The target was a pyridoxamine 5'-phosphate oxidase N-terminal domain-containing protein from Actinomycetes.

Target sequence: MPNKVHPAPRPVERRIADLRGTLSTGKHLWLATAADGIPHLVPLAYVWDGTELFCATKEASRSVRNVADSGIARVAVGSATDVVLIDATVTISTPADAPPAVASTFAQLPLNPARVPGVVLLRLRPQRILAWRELSEMPDRLIMAAGEWVSPT

Starting binder sequence: SSSEDDDEEEKKKLDEIEKAIKKYEAAADAGEEDIDIPKIAGMLLYANDEFEKKENKRKGRVRKLIMKLMRLLMKVATPDQLTYIIIIVFF

Structure prediction before any mutation:
């Protein structure tokens, strides 16, 4: 019983390209972490390098404690009508230990975390991604599983 | 050597932050362009961590320093830098 015509789903290649565009242009993500069944949700600035999300936050934060224990987080980028949900593995390191290419990526944040005492680096590697911009895309919203982009077949 | 040494170290650090605030306030008032915003952010991070400690006997002093550091950042940081610092320090 449609009251209007909904656009057909974008092809998967287009959805991946649009997702990469959303990640490349965004400035902030929401990071969800948990310990002992207790959720924690905070915004972080990020950089997307085409493969990983790079964040920096204070070492003494609940987010860092949670991910040090679990090694995982969930990320949201975009809006409720242009959705990106990412389940990621998380690596924690210090600015002093960052290889040059990694350090260069983190330097794209509004302040270089290497210059801010008490900050640690988070690298988030996507494992599972749900994304959609149209209701017609809901049945096939899974576009990454087990760290690999879904292939058209 | 633990709790008494920690108390003296906190007092010394707060003294250093207070001196740094006066220096940066003067630099900002003089229109200097090379204010070390990352250092101010680090001082705010330290002060906020001390303020959130359950047993800090200097909470009143620490709160005043936090307020001064915030006013300083609002004066000298760009909107993007300020948002980033707030996120790092308080979340």
């Amino acid at each position: 019983m449609p009251n209007k015509v909904h656009p057909a789903p974008r092809p998967v290649e287009r959805r991946i390209a649009d997702l990469r565009g959303t990640l490349s242009t965004g400035k902030h993500l929401w990071l969800a972490t948990a310990a002992d069944g207790i959720p924690h949700l905070v915004p972080l600035a990020y950089v997307w390098d085409g493969t990983e999300l790079f964040c920096a936050t204070k070492e003494a934060s609940r987010s860092v404690r949670n991910v040090a224990d679990s090694g995982i987080a969930r990320v949201a980028v975009g809006s409720a009508t242009d959705v990106v949900l990412i389940d990621a593995t998380v690596t924690i390191s210090t600015p002093a230990d960052a290889p040059p290419a990694v350090a260069s990526t983190f330097a794209q944040l509004p302040l270089n975390p290497a210059r801010v005492p008490g900050v640690v680096l988070l690298r988030l590697r996507p494992q599972r991604i749900l994304a959609w911009r149209e209701l017609s895309e809901m049945p096939d919203r899974l576009i990454m599983a087990a760290g690999e982009w879904v292939s058209p077949t | 050597s633990s709790s008494e040494d920690d108390d003296e170290e906190e007092k010394k650090k707060l003294d250093e932050i207070e001196k740094a605030i006066k220096k940066y306030e003067a630099a900002a008032d003089a229109g200097e362009e090379d204010i070390d915003i990352p250092k101010i952010a680090g001082m705010l991070l330290y002060a906020n961590d001390e303020f959130e400690k359950k047993e800090n006997k200097r909470k009143g002093r620490v709160r005043k320093l936090i307020m001064k550091l915030m006013r300083l950042l609002m004066k000298v940081a760009t909107p993007d830098q300020l948002t980033y610092i707030i996120i790092i320090v308080f979340f």

All structures and binding changes described here were computed, not observed in experiments.

## Mutant 1

Y84F was predicted to enhance binding, and it became the current lead. On the binder's fourth helix, Y84 had rested against target A45, L109, P110 and L111 and hydrogen-bonded to the L111 backbone. Phenylalanine gave up the bond but kept the other contacts, suggesting that the hydroxyl was dispensable in this largely nonpolar patch.

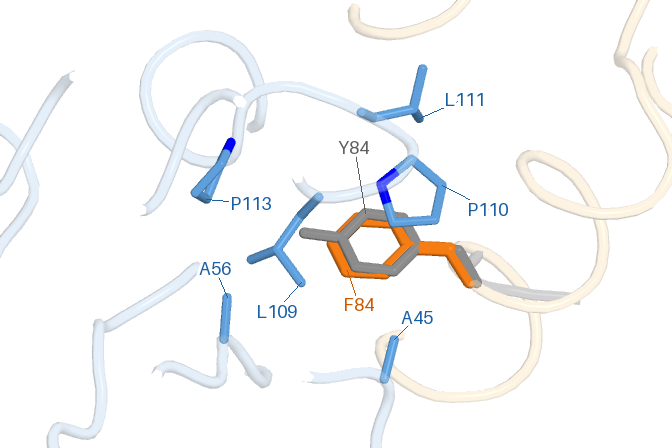
Y84F near target A45, L109, P110 and L111, with the old side chain gray, the new one orange and target residues blue. In every panel, a dashed line is a polar contact in that particular model; the text goes by what most predictions agree on, which may be fewer bonds.

## Mutant 2

The I37Y + P38W + D80Y + I87V mutant was dropped, with worse predicted binding. Binder I37 and P38, on the second helix, had touched target L111, D80 had formed a salt bridge with target K27, and I87 had met target P43 and L44. The mutant could not be placed reliably, so crowding and the missing charge were only possible explanations.

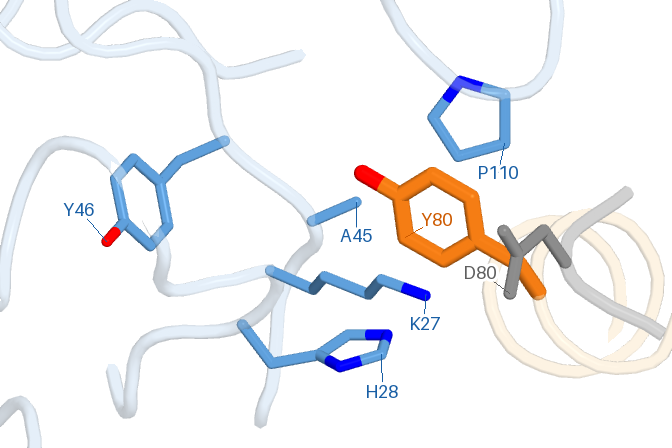
D80Y near target K27, H28 and P110.

## Mutant 3

Predictions placed G42P + I87F + I88K far below the current lead, and gave no dependable bound structure. Proline may have disrupted the second helix where binder G42 skirted target V116 and P117. Lysine also put a charge where I88 had lain against target T57. Neither effect could be separated from that of I87F.

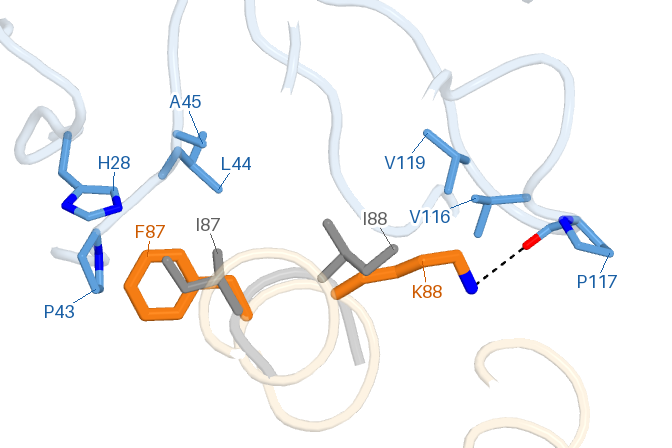
I88K and I87F near target P43, L44 and V119.

## Mutant 4

With I37V + D49N + F84Q + I87Q, the binder was expected to bind more strongly, and all four edits were carried forward. Q84 lost target L109 and P110 but restored the hydrogen bond to the L111 backbone. Q87 stayed against target P43 and L44 and bonded to the A45 backbone. V37 only grazed target L111, and N49, like the aspartate before it, only grazed target K58, which gained a salt bridge with binder E52. The new polar contacts may have outweighed the lost nonpolar ones.

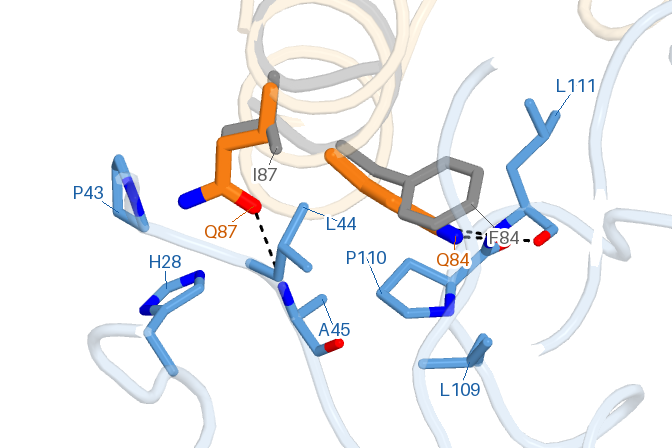
F84Q and I87Q near target P43, L44, A45 and L111.

## Mutant 5

For P38G, predicted binding was about steady, so the current lead stayed. Proline had nestled against target L111 and R115, whereas glycine merely brushed that loop region. The binder's E52 salt bridge vanished, but its V37 settled against target L111, A41 met target V116, and Q81 bonded to the target P110 backbone, perhaps compensating.

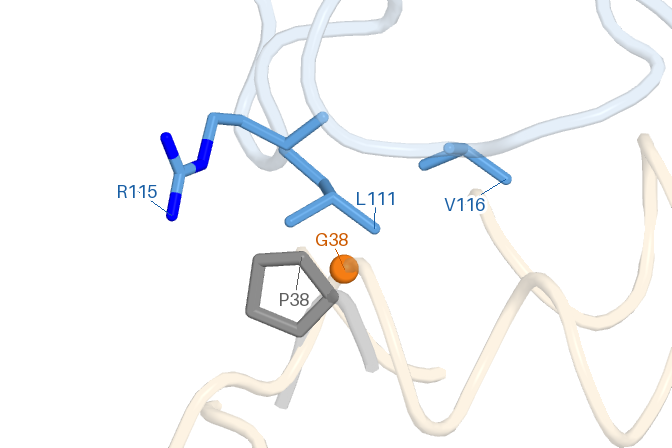
P38G near target L111, R115 and V116.

## Mutant 6

L45P + Q87T was predicted to reduce binding sharply. Binder L45 had contacted target K58 and G118, but proline held no lasting contact and probably strained the second helix. The shorter T87 kept target L44 while losing P43 and the bond to the A45 backbone. Binder I88 also slipped from target T57 and K58 toward V119.

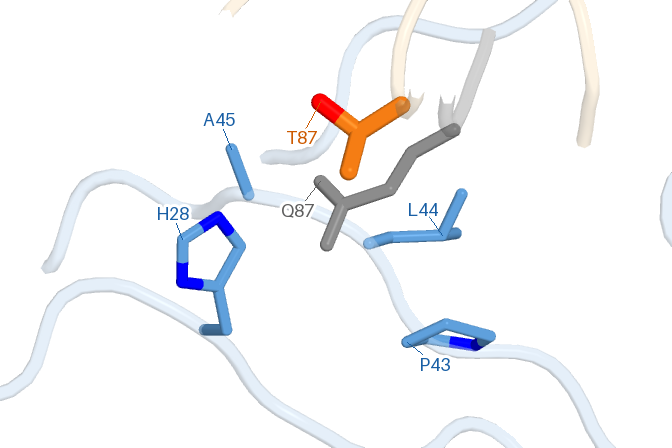
Q87T near target P43, L44 and A45.

## Mutant 7

The L45K + Q84F mutant had weaker computed binding and was set aside. F84 traded glutamine's hydrogen bond for broader nonpolar contact, adding target A56, L109 and P110. K45 left target K58 and bonded to the P117 backbone, while binder E52 and I88 also lost K58. Repulsion between the two lysines was a plausible cause, though it was not isolated.

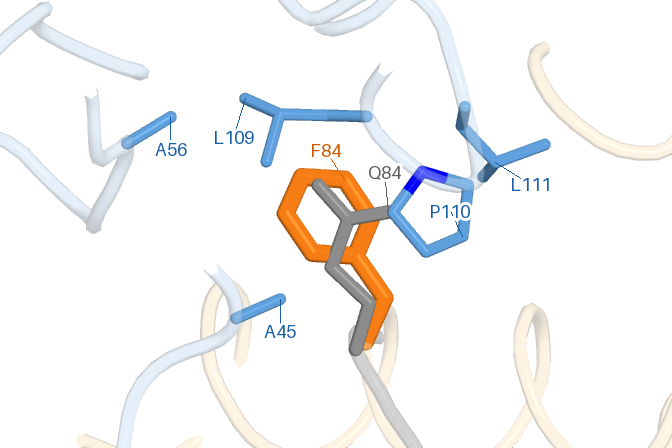
Q84F near target A56, L109, P110 and L111.

## Mutant 8

Modelling put L45Q + Q84K + Q87D well below the current lead, with no trustworthy binding arrangement. Both glutamines had hydrogen-bonded to the target backbone amid nonpolar side chains, where charges would probably be costly to bury. L45Q also made the binder's contact with target K58 and G118 more polar.

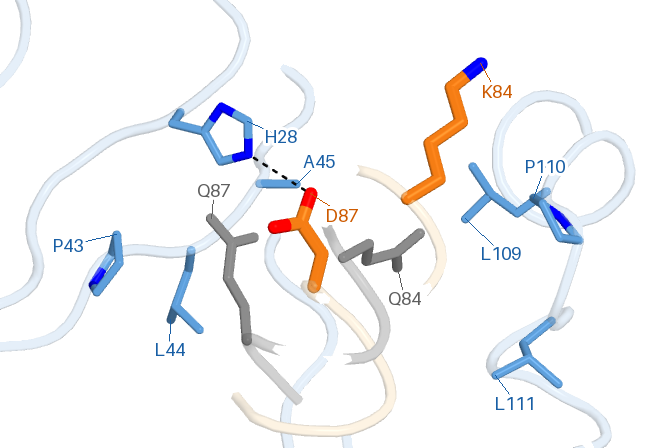
Q87D and Q84K near target P43, L44, A45 and L111.

## Mutant 9

Edited by D36N + V37Y + D80A + I88A, the binder was expected to bind much less strongly. The edits removed the charges paired with target R115 and K27, added bulk beside target L111, and shortened the side chain lying on target T57 and K58. Any of these might have mattered, since the mutant's position on the target was uncertain.

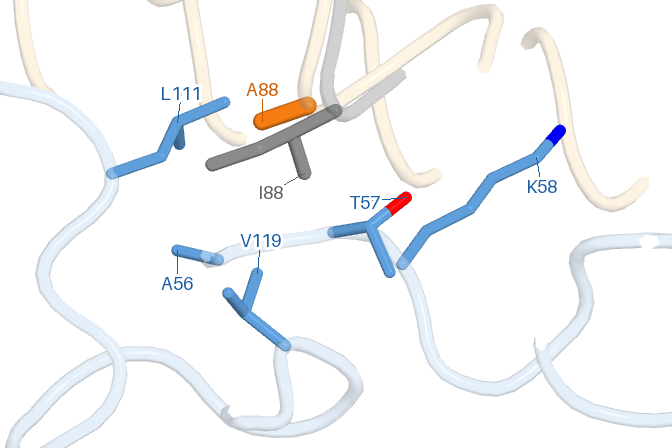
I88A near target A56, T57 and K58.

## Mutant 10

For L45M + D80L, predicted binding was lower. Methionine preserved leucine's contacts with target K58 and G118. L80 still touched target P110 but could not pair with K27, and binder E52 lost its salt bridge to K58. Weaker electrostatic attraction seemed the likeliest explanation.

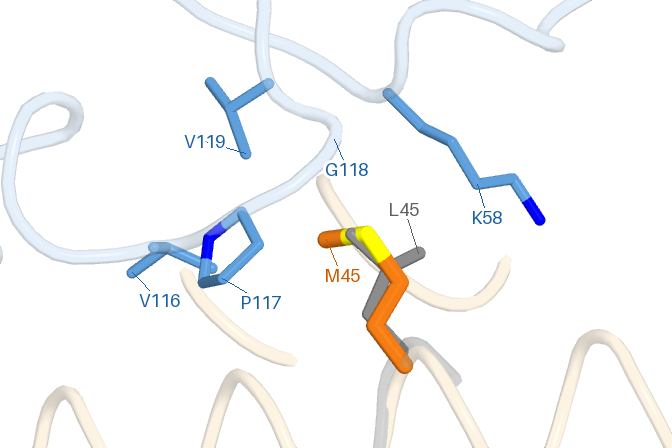
L45M near target K58 and G118.

## Mutant 11

Q87W + F91L was predicted to improve binding, and it became the current lead. Tryptophan gave up the bond to the target A45 backbone, kept P43 and L44, and reached H28, which binder T83 no longer touched. At the binder's tip, L91 met target V42 and P43 as phenylalanine had, while binder I88 gained target A56. The broad ring may have covered this strand surface better, although the two edits were not tested separately.

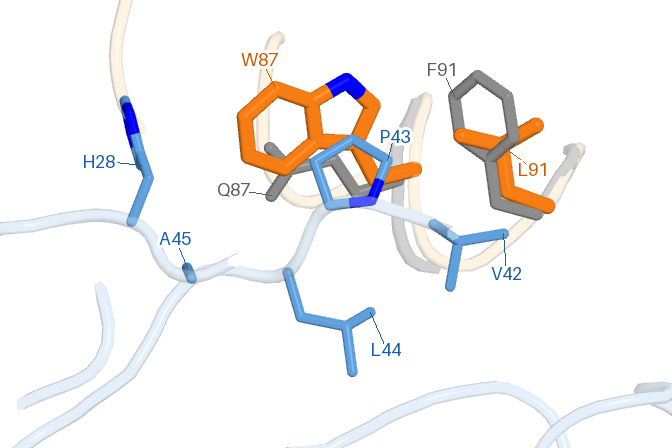
Q87W and F91L near target H28, V42, P43 and L44.

## Mutant 12

The V37I + W87F mutant brought no clear predicted gain or loss, and was not adopted. Isoleucine touched target L111 as lightly as valine had. F87 retained target H28, P43 and L44, and binder T83 regained H28, suggesting that a smaller aromatic ring could serve here too.

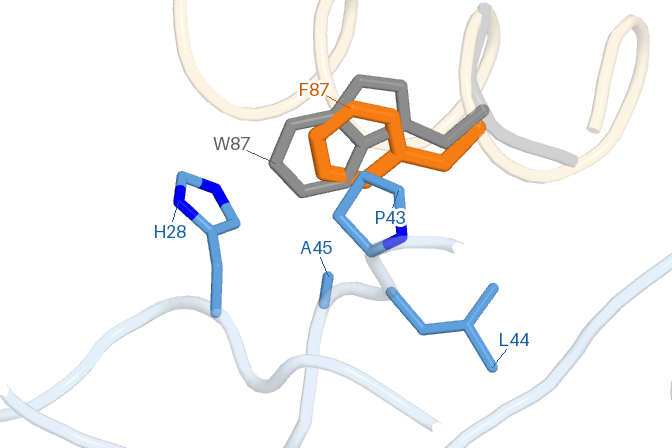
W87F near target H28, P43 and L44.

## Mutant 13

The calculations placed I88Y far below the current lead. Isoleucine had fitted against target A56, T57 and K58. Tyrosine lost K58 but reached L111, P113, V116 and V119, and bonded to the L111 backbone. Meanwhile binder Q84 lost its own bond to that backbone and its contact with target A45, and binder Q81 lost target P110. The larger ring apparently won its contacts at its neighbors' expense.

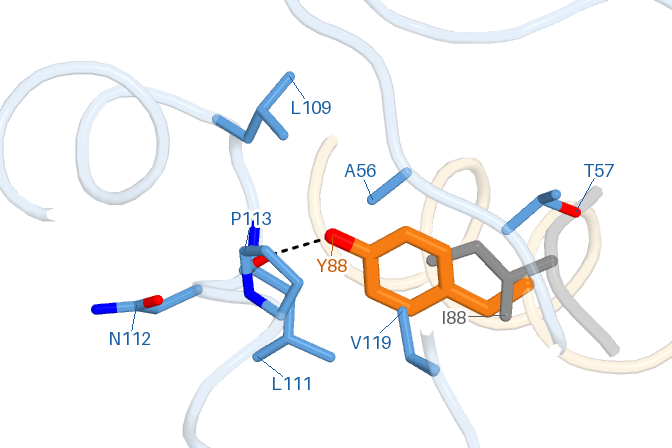
I88Y near target A56, T57, L111, P113 and V119.

## Mutant 14

With D80T + F90I, the binder was expected to bind far more weakly. Threonine stayed against target P110 but lacked the salt bridge to K27, while position 90 only skimmed target K58 with either side chain. The lost charge pair was the obvious suspect, though the contacts did not explain so large a drop.

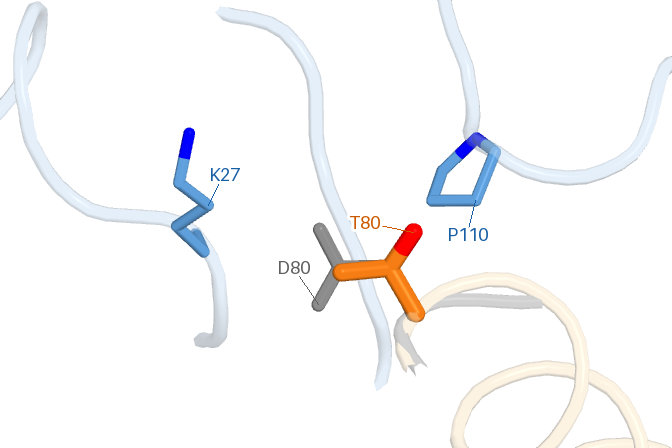
D80T near target K27 and P110.

## Mutant 15

For V37G + Q84F + I88S + V89Y, computed binding was much lower. G37 drifted from target L111, and F84 exchanged its hydrogen bond and target A45 for A56, L109 and P110. Y89 kept its backbone bond to target K58 and added V116 and P117. S88 made a backbone bond to K58 but lost isoleucine's nonpolar contacts, a loss the additions may have been unable to repay.

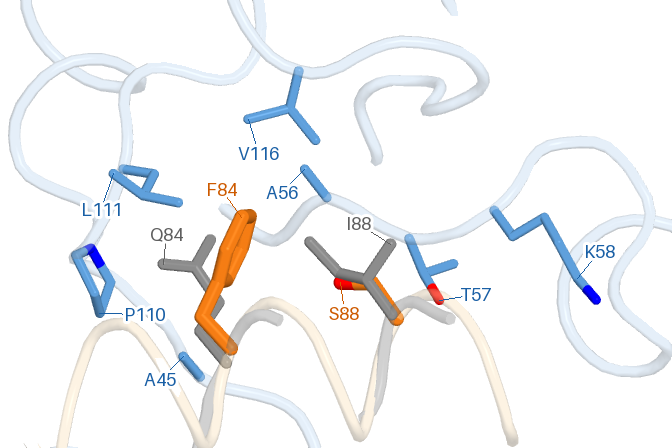
Q84F and I88S near target A56, T57, K58 and L111.

## Mutant 16

L45I + Q81E + Q84F was predicted to strengthen binding, and all three edits entered the current lead. I45 kept target K58 but left G118, and E81 lay against target L111 where glutamine had touched P110. F84 gave up target A45 and the hydrogen bond to cover L109, P110 and L111. Binder V37 also closed on L111, although binder I88 lost target A56 and K58. Closer enclosure of L111 may have helped, but Q84F had also appeared in weaker mutants, so its value probably depended on the accompanying edits.

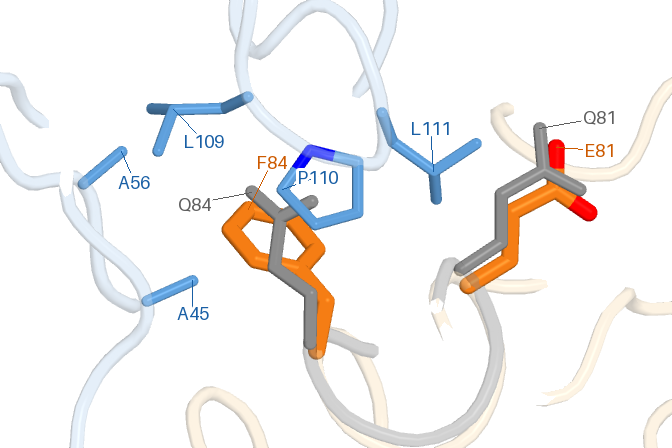
Q84F and Q81E near target L109, P110 and L111.

## Mutant 17

The P38S + D80R + E81Q + I88K mutant was rejected, with far worse predicted binding and no reliable placement. Binder P38 and E81 had both touched target L111. Arginine reversed the charge facing target K27, and lysine replaced the isoleucine on target T57, next to K58. Repulsion from the target's lysines could have contributed.

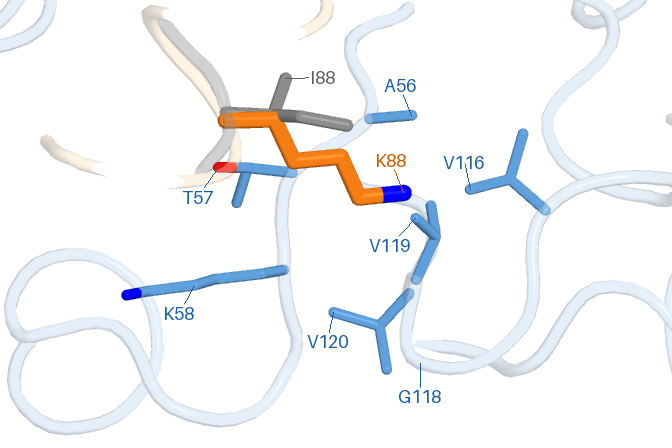
I88K, with the mutant laid onto the earlier design's pose, near target T57, K58 and V119.

## Mutant 18

Predictions put K39Q + D80S + E81D below the current lead. Binder position 39 remained peripheral, near target R115. D81 kept target L111 and bonded to its backbone, but S80 lacked the salt bridge to target K27, and binder F84 lost target L109. These losses probably outweighed the new bond.

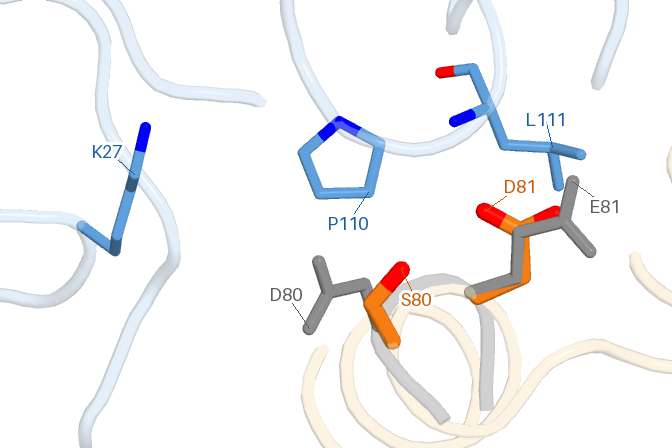
E81D and D80S near target K27, P110 and L111.

## What the predictions favor

The best design was mutant 16, which had a confidently modelled interface and was predicted to bind far better than the starting binder. Its net edits were I37V + L45I + D49N + Q81E + Y84F + I87W + F91L.

Final binder sequence: SSSEDDDEEEKKKLDEIEKAIKKYEAAADAGEEDIDVPKIAGMLIYANNEFEKKENKRKGRVRKLIMKLMRLLMKVATPDELTFIIWIVFL

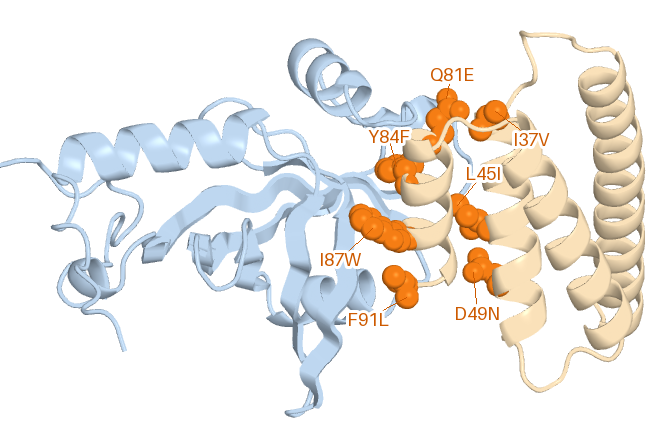
The final complex, with the target pale blue, the binder pale orange and side chains that differ from the start as orange spheres.

The predictions favored a largely nonpolar center flanked by acidic residues. Binder V37, P38, E81, F84 and I85 surrounded target L111. Position 84 suited phenylalanine or, in some combinations, glutamine. An aromatic residue at 87 covered target H28, P43 and L44, with L91 alongside on V42 and P43. Leucine or isoleucine at 45 lay against target K58, which also hydrogen-bonded to the backbone of binder V89.

Around this center, binder D36, E52 and D80 paired with target R115, K58 and K27, respectively. Every mutant lacking D80 had weaker predicted binding, although each carried other edits too. Position 88, on target T57, favored isoleucine: all mutants replacing it fared far worse, but only tyrosine was tested alone.

On this evidence, the things to avoid were extra bulk at 88, loss of the acid at 80 and, more tentatively, small side chains at 88, new prolines within the second helix and charges at 45, 84, 87 or 88.